# Minibinder substitutions against Sedlin

The target was Sedlin from Basidiomycota.

Target sequence: MSYYFCIVGTRDNPIYQADLASKPAGFGRYNDKHVLQMIAHSSLDVVEDKQFSNNNAMYLKAVDRMNEWTTSAFIAPGNIKFLILHEHKLDDGIRNFFFDVWELFVKVMMNPFHDLNQPIQSASFDAKVRASARKHL

Starting binder sequence: SREAFIEAIREKIKTAPPFKQMFLILLLLKESGASLAEVFKDFPDILPEERLRSLFEIAKAMGQKELAEEVRELLERN

Here is the predicted structure of the unmutated complex.
């Protein structure tokens, strides 16, 4: 069982993606990354609809569901979106994870030479995201 | 040098997209010690409410409580 996490830029472009808290795939449950990417991308329209109809909260719990995958979202300032695909999680762990990653993301963006929509390829960032996932997810 | 770094930040602000500008402006305030009022004269595009809200959230995430409070007071005036 895995979580699929991604950060989507202001042009709906991928900035970061990771398979988090993965378990050995069972027969017929193999996670094809292309399928997970497609599910996450299809959720963007639903996330945008929820964002405009109720814009007081940054965290949008369980905004979309496709098959066994539920999408939760975090709307950062400037319309950067964090998306996580999860199967059956209904607690504050995802919210805490999102806020941890938001702080990590801010630190990346404080680098004046890192452009806004530039992919994050830092091994340190990846390690910290994965550590937060182990702690909260 | 520090002055060279500050000047590089100012040059980068001129070409950065709006959301990135907010990070660079907060970095400029932190590194140069300039006041928010001085920055508003140089970069007036940060005055709209949605931009000030972005600055507030970024300042909070940076742990800069005094700056976040200053931005919050500006938001309440409008």
């Amino acid at each position: 069982m895995s979580y699929y996490f991604c950060i989507v830029g202001t042009r709906d472009n991928p900035i970061y993606q990771a398979d988090l808290a993965s378990k050995p795939a069972g027969f017929g449950r193999y996670n094809d990354k292309h399928v997970l990417q497609m599910i996450a991308h299809s959720s963007l329209d639903v996330v945008e609809d929820k964002q405009f109809s109720n814009n007081n909260a940054m965290y949008l719990k369980a905004v979309d569901r496709m098959n066994e995958w539920t999408t939760s979202a975090f709307i950062a300032p400037g319309n950067i979106k964090f998306l996580i695909l999860h199967e059956h999680k209904l607690d504050d762990g995802i919210r805490n994870f999102f806020f941890d990653v938001w702080e990590l993301f801010v630190k990346v963006m404080m680098n004046p030479f890192h452009d806004l929509n530039q992919p994050i390829q830092s091994a340190s960032f990846d390690a910290k995201v994965r550590a937060s996932a182990r702690k909260h997810l | 040098s520090r002055e060279a770094f500050i000047e590089a930040i100012r040059e980068k602000i001129k070409t950065a997209p709006p959301f990135k500008q907010m990070f660079l402006i907060l970095l400029l305030l932190k590194e140069s010690g300039a006041s928010l009022a001085e920055v508003f004269k140089d970069f007036p595009d940060i005055l709209p409410e949605e931009r000030l809200r972005s600055l507030f959230e970024i300042a909070k995430a940076m742990g800069q409580k005094e700056l976040a409070e200053e931005v919050r007071e500006l938001l309440e005036r409008n």

All structures and effects described here came from computational prediction and may differ from real binding.

## The target's hydrophobic patch and flanking loops

The first mutant combined Phe19Arg and Met62Asn. In the starting binder, which served as the template, Phe19 lay against the target's Pro77, Gly78, Ile80 and Leu116, and Met62 against its Met110. The mutant was predicted to bind more weakly and was dropped. It could not be placed reliably on the target. Both substitutions put polar groups on largely nonpolar surfaces, so either could have been responsible.

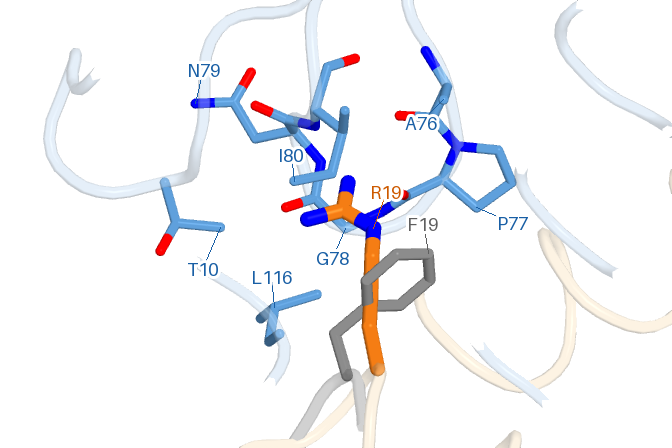
Phe19Arg laid onto the template's pose near target Pro77, Gly78, Ile80 and Leu116, with the old side chain gray, the new one orange and target residues blue. Each close-up shows one of several predicted models, with close polar atoms joined by dashes; only those that persist from model to model count as bonds in the text.

Ala61Gln lengthened a helix 4 side chain that rested on the target's Trp102 and Val106. The prediction was a large loss in affinity, and no dependable binding arrangement emerged. Alanine lets a helix approach a surface closely, and there was probably too little room here for a longer, polar glutamine.

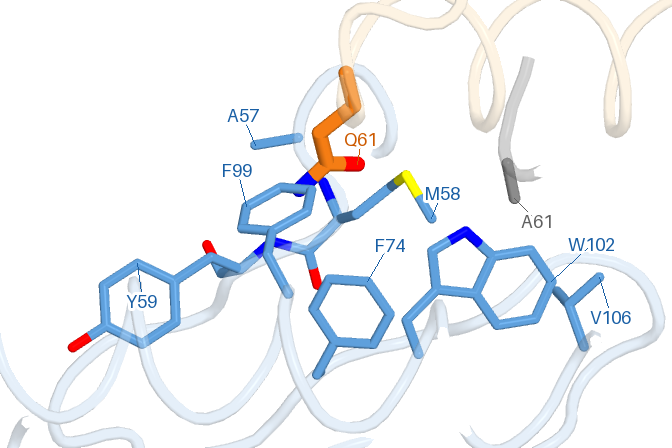
Ala61Gln laid onto the template's pose near target Met58, Trp102 and Val106.

Lys12Val replaced a helix 1 lysine that only grazed the target's Pro112 and Asp115. The computed verdict was a loss, with the binder's position left uncertain. Such light contacts did not readily explain it, although valine gave up any attraction to Asp115 and is also less suited to a helix.

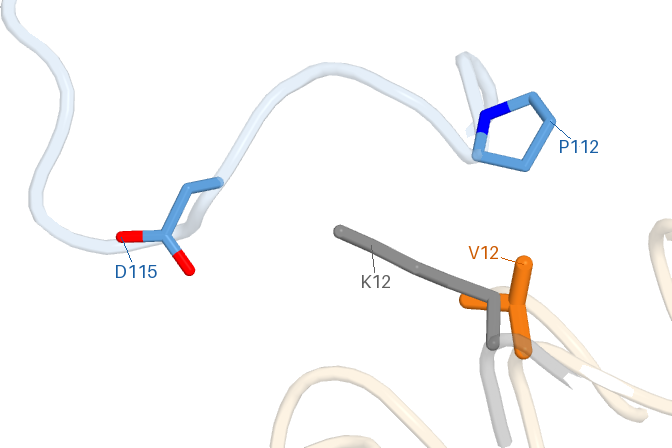
Lys12Val beside target Pro112 and Asp115.

Phe19Met and Lys20Leu were made together in helix 2. Phe19 covered the target's Pro77, Gly78, Ile80 and Leu116, while Lys20 hydrogen-bonded to the backbone of its Met109, Asn111 and His114. The modelled outcome was a decline, without a convincing complex. Leucine has no amino group to offer backbone carbonyls, a plausible cause, but the loss of the aromatic ring may also have mattered.

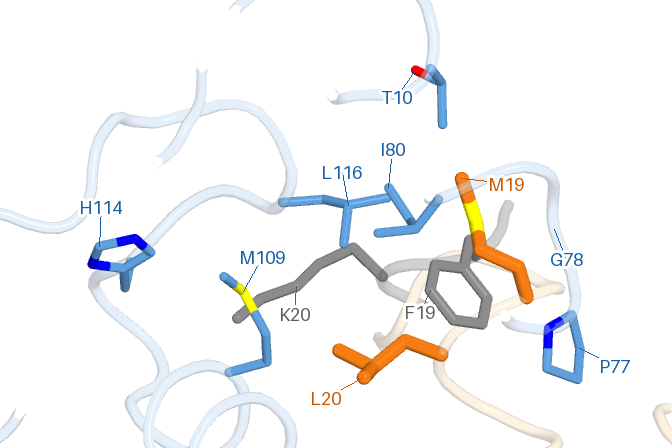
Phe19Met and Lys20Leu near target Pro77, Ile80, Met109, His114 and Leu116.

Phe5Gln and Glu57Phe altered residues that touched the target's Pro112 and Pro77, respectively. In the prediction, the pair appeared to compromise binding, so the starting binder remained the template. The mutant had no well-defined placement, leaving it unclear whether removing one ring or adding the other was at fault.

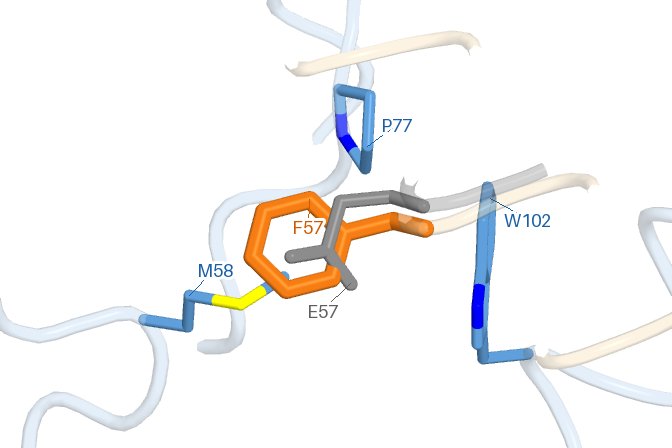
Glu57Phe near target Met58, Pro77 and Trp102.

## The edges at target Pro77 and Pro112

Ser54Leu changed a helix 4 serine that just reached the target's Pro77 and Gly78. This mutant was predicted to bind much more strongly and became the template. Leu54 settled against Pro77, while the binder's Leu26 gained contact with target Met110 and its Met62 with target Val106. Leucine probably filled space that serine had left open, and its preference for helices may have helped seat the whole face.

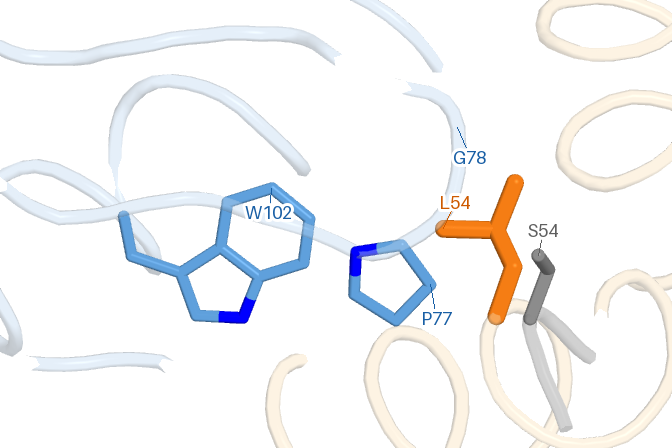
Ser54Leu beside target Pro77, Gly78 and Trp102.

Leu27Val shortened a helix 2 side chain spanning the target's Met110 and Pro112. Computed affinity was essentially unchanged, and the substitution was set aside. Val27 kept only Met110, but the binder's Phe5 and Ile9 now met Pro112, perhaps making up for the shorter reach.

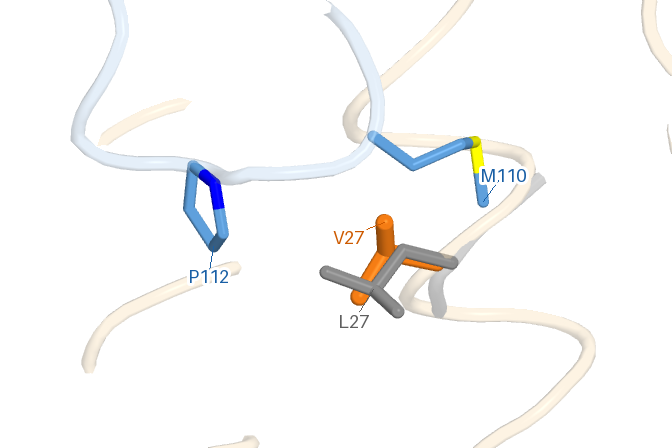
Leu27Val beside target Met110 and Pro112.

Phe5Tyr added a hydroxyl to a ring that had no consistent target contact in the current template. The prediction called for no real change in binding, and Phe5 was retained. Tyr5 only brushed the target's Pro112, suggesting a peripheral position where either ring would serve.

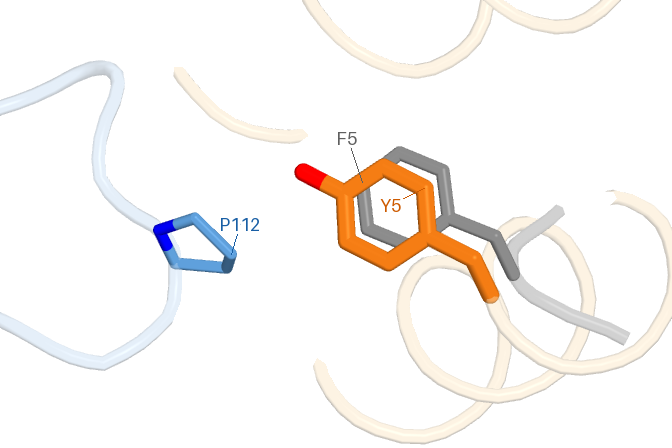
Phe5Tyr near target Pro112.

## The contact faces of helices 2 and 4

Lys20Tyr was paired with Ala61Glu. Lys20 had bonded to the backbone of the target's Met109, Asn111 and His114 and leaned on its Pro112, while Ala61 had touched its Glu103 and Val106. The modelled result was a steep decline, with no trustworthy pose. Tyrosine could hardly reproduce lysine's bonding, and glutamate brought both bulk and a negative charge close to Glu103. Either might have sufficed, though the earlier glutamine already pointed to crowding at position 61.

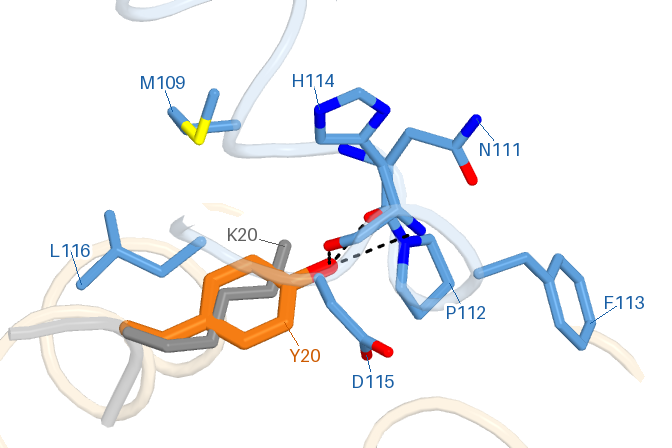
Lys20Tyr beside the target segment from Met109 to Leu116, including Asn111 and His114.

Leu26Pro replaced a helix 2 leucine lying on the target's Met110. It appeared to boost predicted binding and was carried into the template. Pro26 itself made no persistent contact. Instead, the binder's Lys12 formed a salt bridge with target Asp115, and its Phe23 reached target Trp102 and Phe105, while its Phe19 left Pro77, Ile80 and Leu116. Proline usually disturbs a helix, and here a local distortion may have seated Phe23 better.

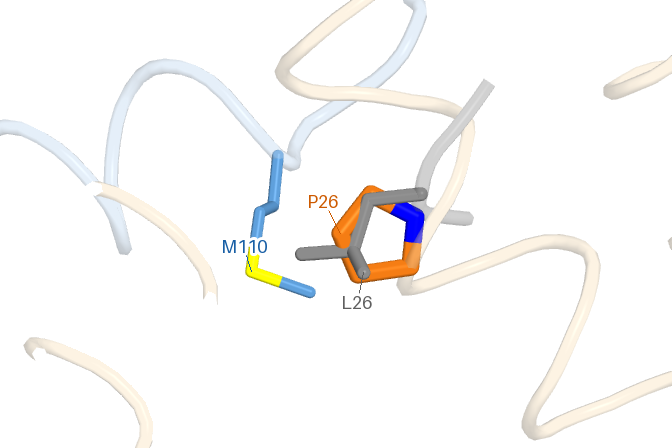
Leu26Pro near target Met110.

Phe19Arg and Glu57Ala came next. Phe19 now touched only the target's Gly78, whereas Glu57 lay along its Met58, Pro77 and Trp102, with a backbone hydrogen bond to Trp102. The mutant was predicted to bind far more weakly and was discarded. The binder adopted a different pose, in which Arg19 formed salt bridges with target Asp12 and Glu48 and touched Asp45, while Ala57 had no lasting contact. The new charge pairs apparently could not replace the original packing, though neither substitution could be blamed alone.

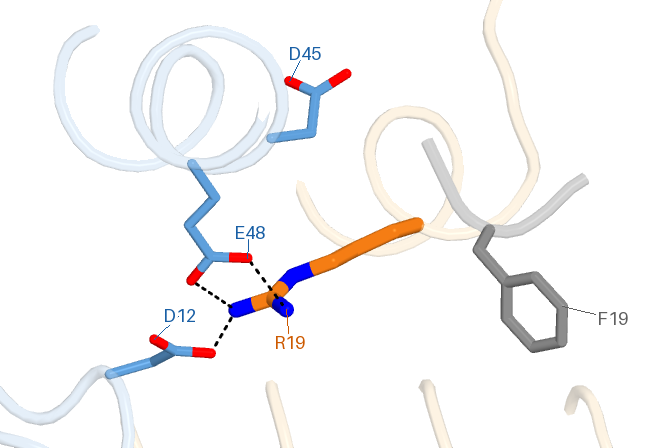
Phe19Arg near target Asp12, Asp45 and Glu48, with the old binder laid onto the new pose.

Leu27Val was then combined with Met62Val. Leu27 touched the target's Met110 and Pro112, and Met62 its Val106 and Met110. The prediction was a gain in affinity, and both valines entered the template. Each contacted only Met110. The binder's Glu50 gained contact with target Pro77, while its Glu57 lost the hydrogen bond to Trp102. Smaller nonpolar side chains may have let the helices settle around Met110. Leu27Val had been neutral alone, but that was before Pro26, so Met62Val could not take sole credit.

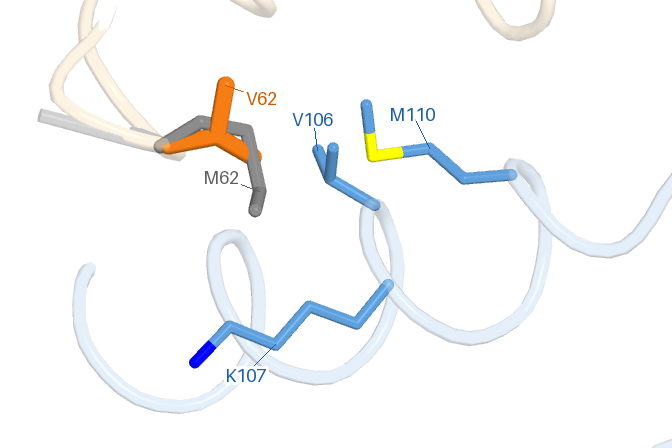
Met62Val near target Val106, Lys107 and Met110.

## The central phenylalanine and the outer helices

Ile9Gln made a helix 1 position polar where the isoleucine had no regular target contact. The computed call was about even, and Ile9 stayed. Gln9 also remained clear of the target. Elsewhere, the binder's Glu57 regained its bond to target Trp102, while its Lys12 lost the Asp115 salt bridge and its Ala61 lost contact with Val106. These shifts may have offset one another.

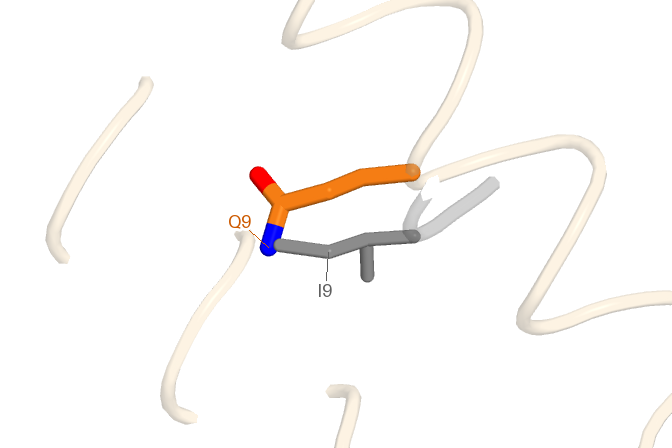
Ile9Gln, with no target residue close enough to be drawn.

Phe23Met replaced the helix 2 ring nestled among the target's Ile80, Trp102, Phe105, Val106, Met109 and Leu116. The modelled outcome was a large decline. Met23 retained only Trp102, Val106 and Met109. The binder's Phe19 picked up target Pro77, Ile80 and Trp102, but its Glu50 and Arg53 lost their hold on the Pro77 loop. A slim, flexible methionine probably could not fill the pocket as a broad, rigid ring did, despite also being hydrophobic.

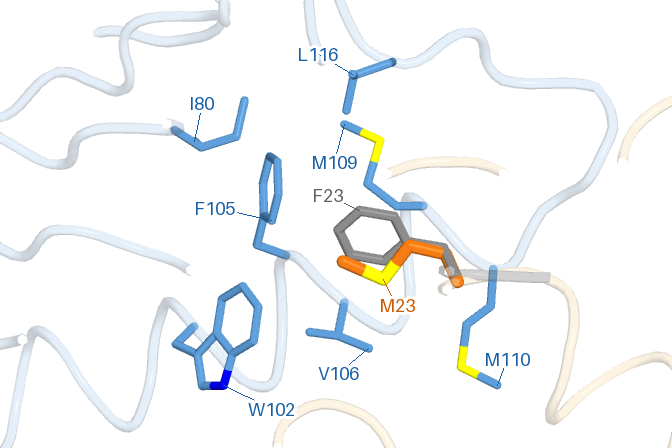
Phe23Met among target Ile80, Trp102, Phe105, Val106, Met109 and Leu116.

Leu36Phe enlarged a helix 3 residue with no sustained target contact. It appeared neutral for predicted binding and was not adopted. Phe36 likewise stayed off the target, which probably explained the tolerance.

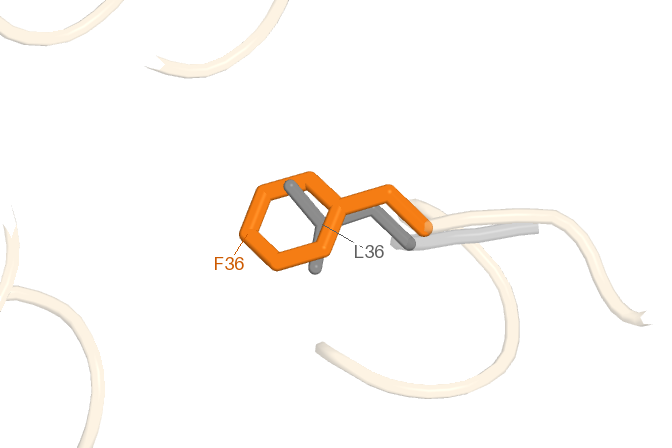
Leu36Phe, with no target residue near enough to be shown.

## Helix 4 and the target's Pro77 loop

Glu57Phe and Val62Tyr introduced rings where Glu57 had touched the target's Met58 and Trp102, and Val62 its Met110. This mutant was predicted to bind more weakly, and the template stood. Phe57 kept those partners and added Pro77 and a backbone hydrogen bond to Trp102, while Tyr62 stayed on Met110. The binder's Ile58 and Ala61 gained target Trp102 and Glu103, respectively, but its Glu50 lost Pro77. The added contacts did not account for the result, although the extra bulk may have shifted helix 4 unfavorably.

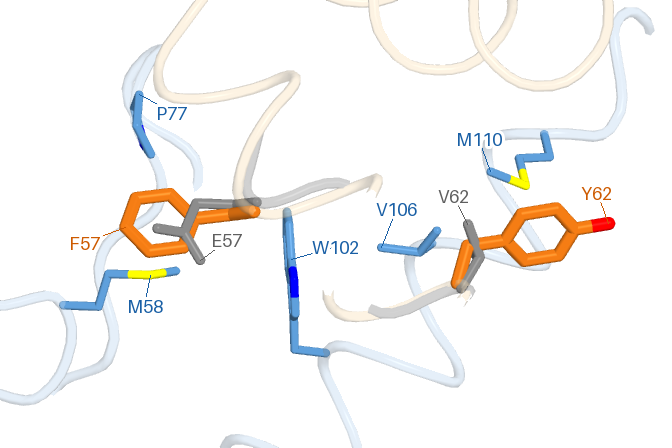
Glu57Phe and Val62Tyr near target Met58, Pro77, Trp102, Val106 and Met110.

Glu50Pro changed a helix 4 glutamate that rested on the target's Pro77 and hydrogen-bonded to the backbone of Gly78. The prediction was a loss in affinity, so Glu50 was kept. Pro50 only skimmed Pro77, and the binder's Glu57 lost contact with target Trp102. Proline probably lacked both the reach and the hydrogen-bonding ability to hold this loop.

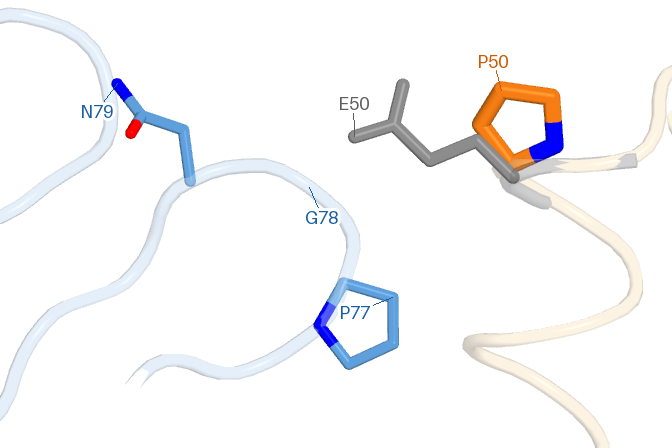
Glu50Pro beside target Pro77, Gly78 and Asn79.

## The resulting interface

The best design overall carried Leu26Pro, Leu27Val, Ser54Leu and Met62Val. It had a confidently modelled interface and was predicted to bind far more strongly than the starting binder.

Final binder sequence: SREAFIEAIREKIKTAPPFKQMFLIPVLLKESGASLAEVFKDFPDILPEERLRLLFEIAKAVGQKELAEEVRELLERN

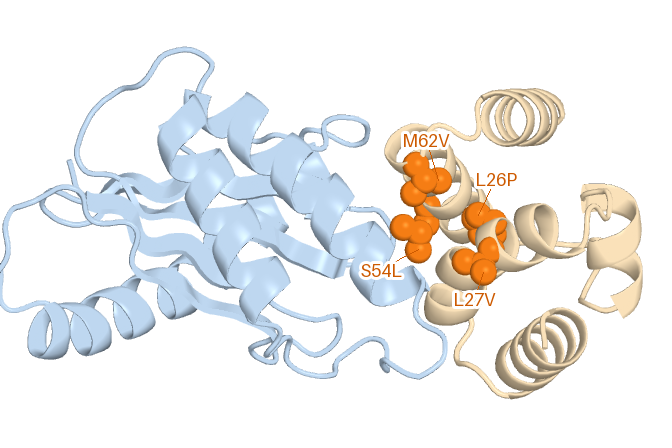
The whole final complex, with the target pale blue, the binder pale orange and the side chains that differ from the start as orange spheres.

The predictions favored a binder whose helices 2 and 4 fitted closely over a hydrophobic patch. At its center, they preferred the aromatic ring of binder Phe23 in the pocket lined by target Ile80, Trp102, Phe105, Val106, Met109 and Leu116. Binder position 54 called for a nonpolar side chain such as leucine against target Pro77 and Trp102. Position 61 was best left as a small alanine against target Val106, which binder Ile58 also covered. Around target Met110, the favored set was binder Leu24, Pro26, Val27 and Val62, although the proline's benefit seemed indirect and may not transfer to other backbones.

At the edges, the predictions favored polar side chains that could reach the target's loops: binder Lys12 near Asp115, Lys20 at the backbone of Met109, Asn111 and His114, and Glu50 at the backbone of Gly78. Binder Phe19, Lys20 and Glu57 seemed safest to retain, though they were only ever changed in pairs of substitutions. Positions 5, 9 and 36 tolerated the single substitutions tried without a predicted gain. The changes to avoid, on these predictions, were longer polar residues at 61, methionine at 23, valine at 12, proline at 50, and aromatic rings at 57 and 62 together.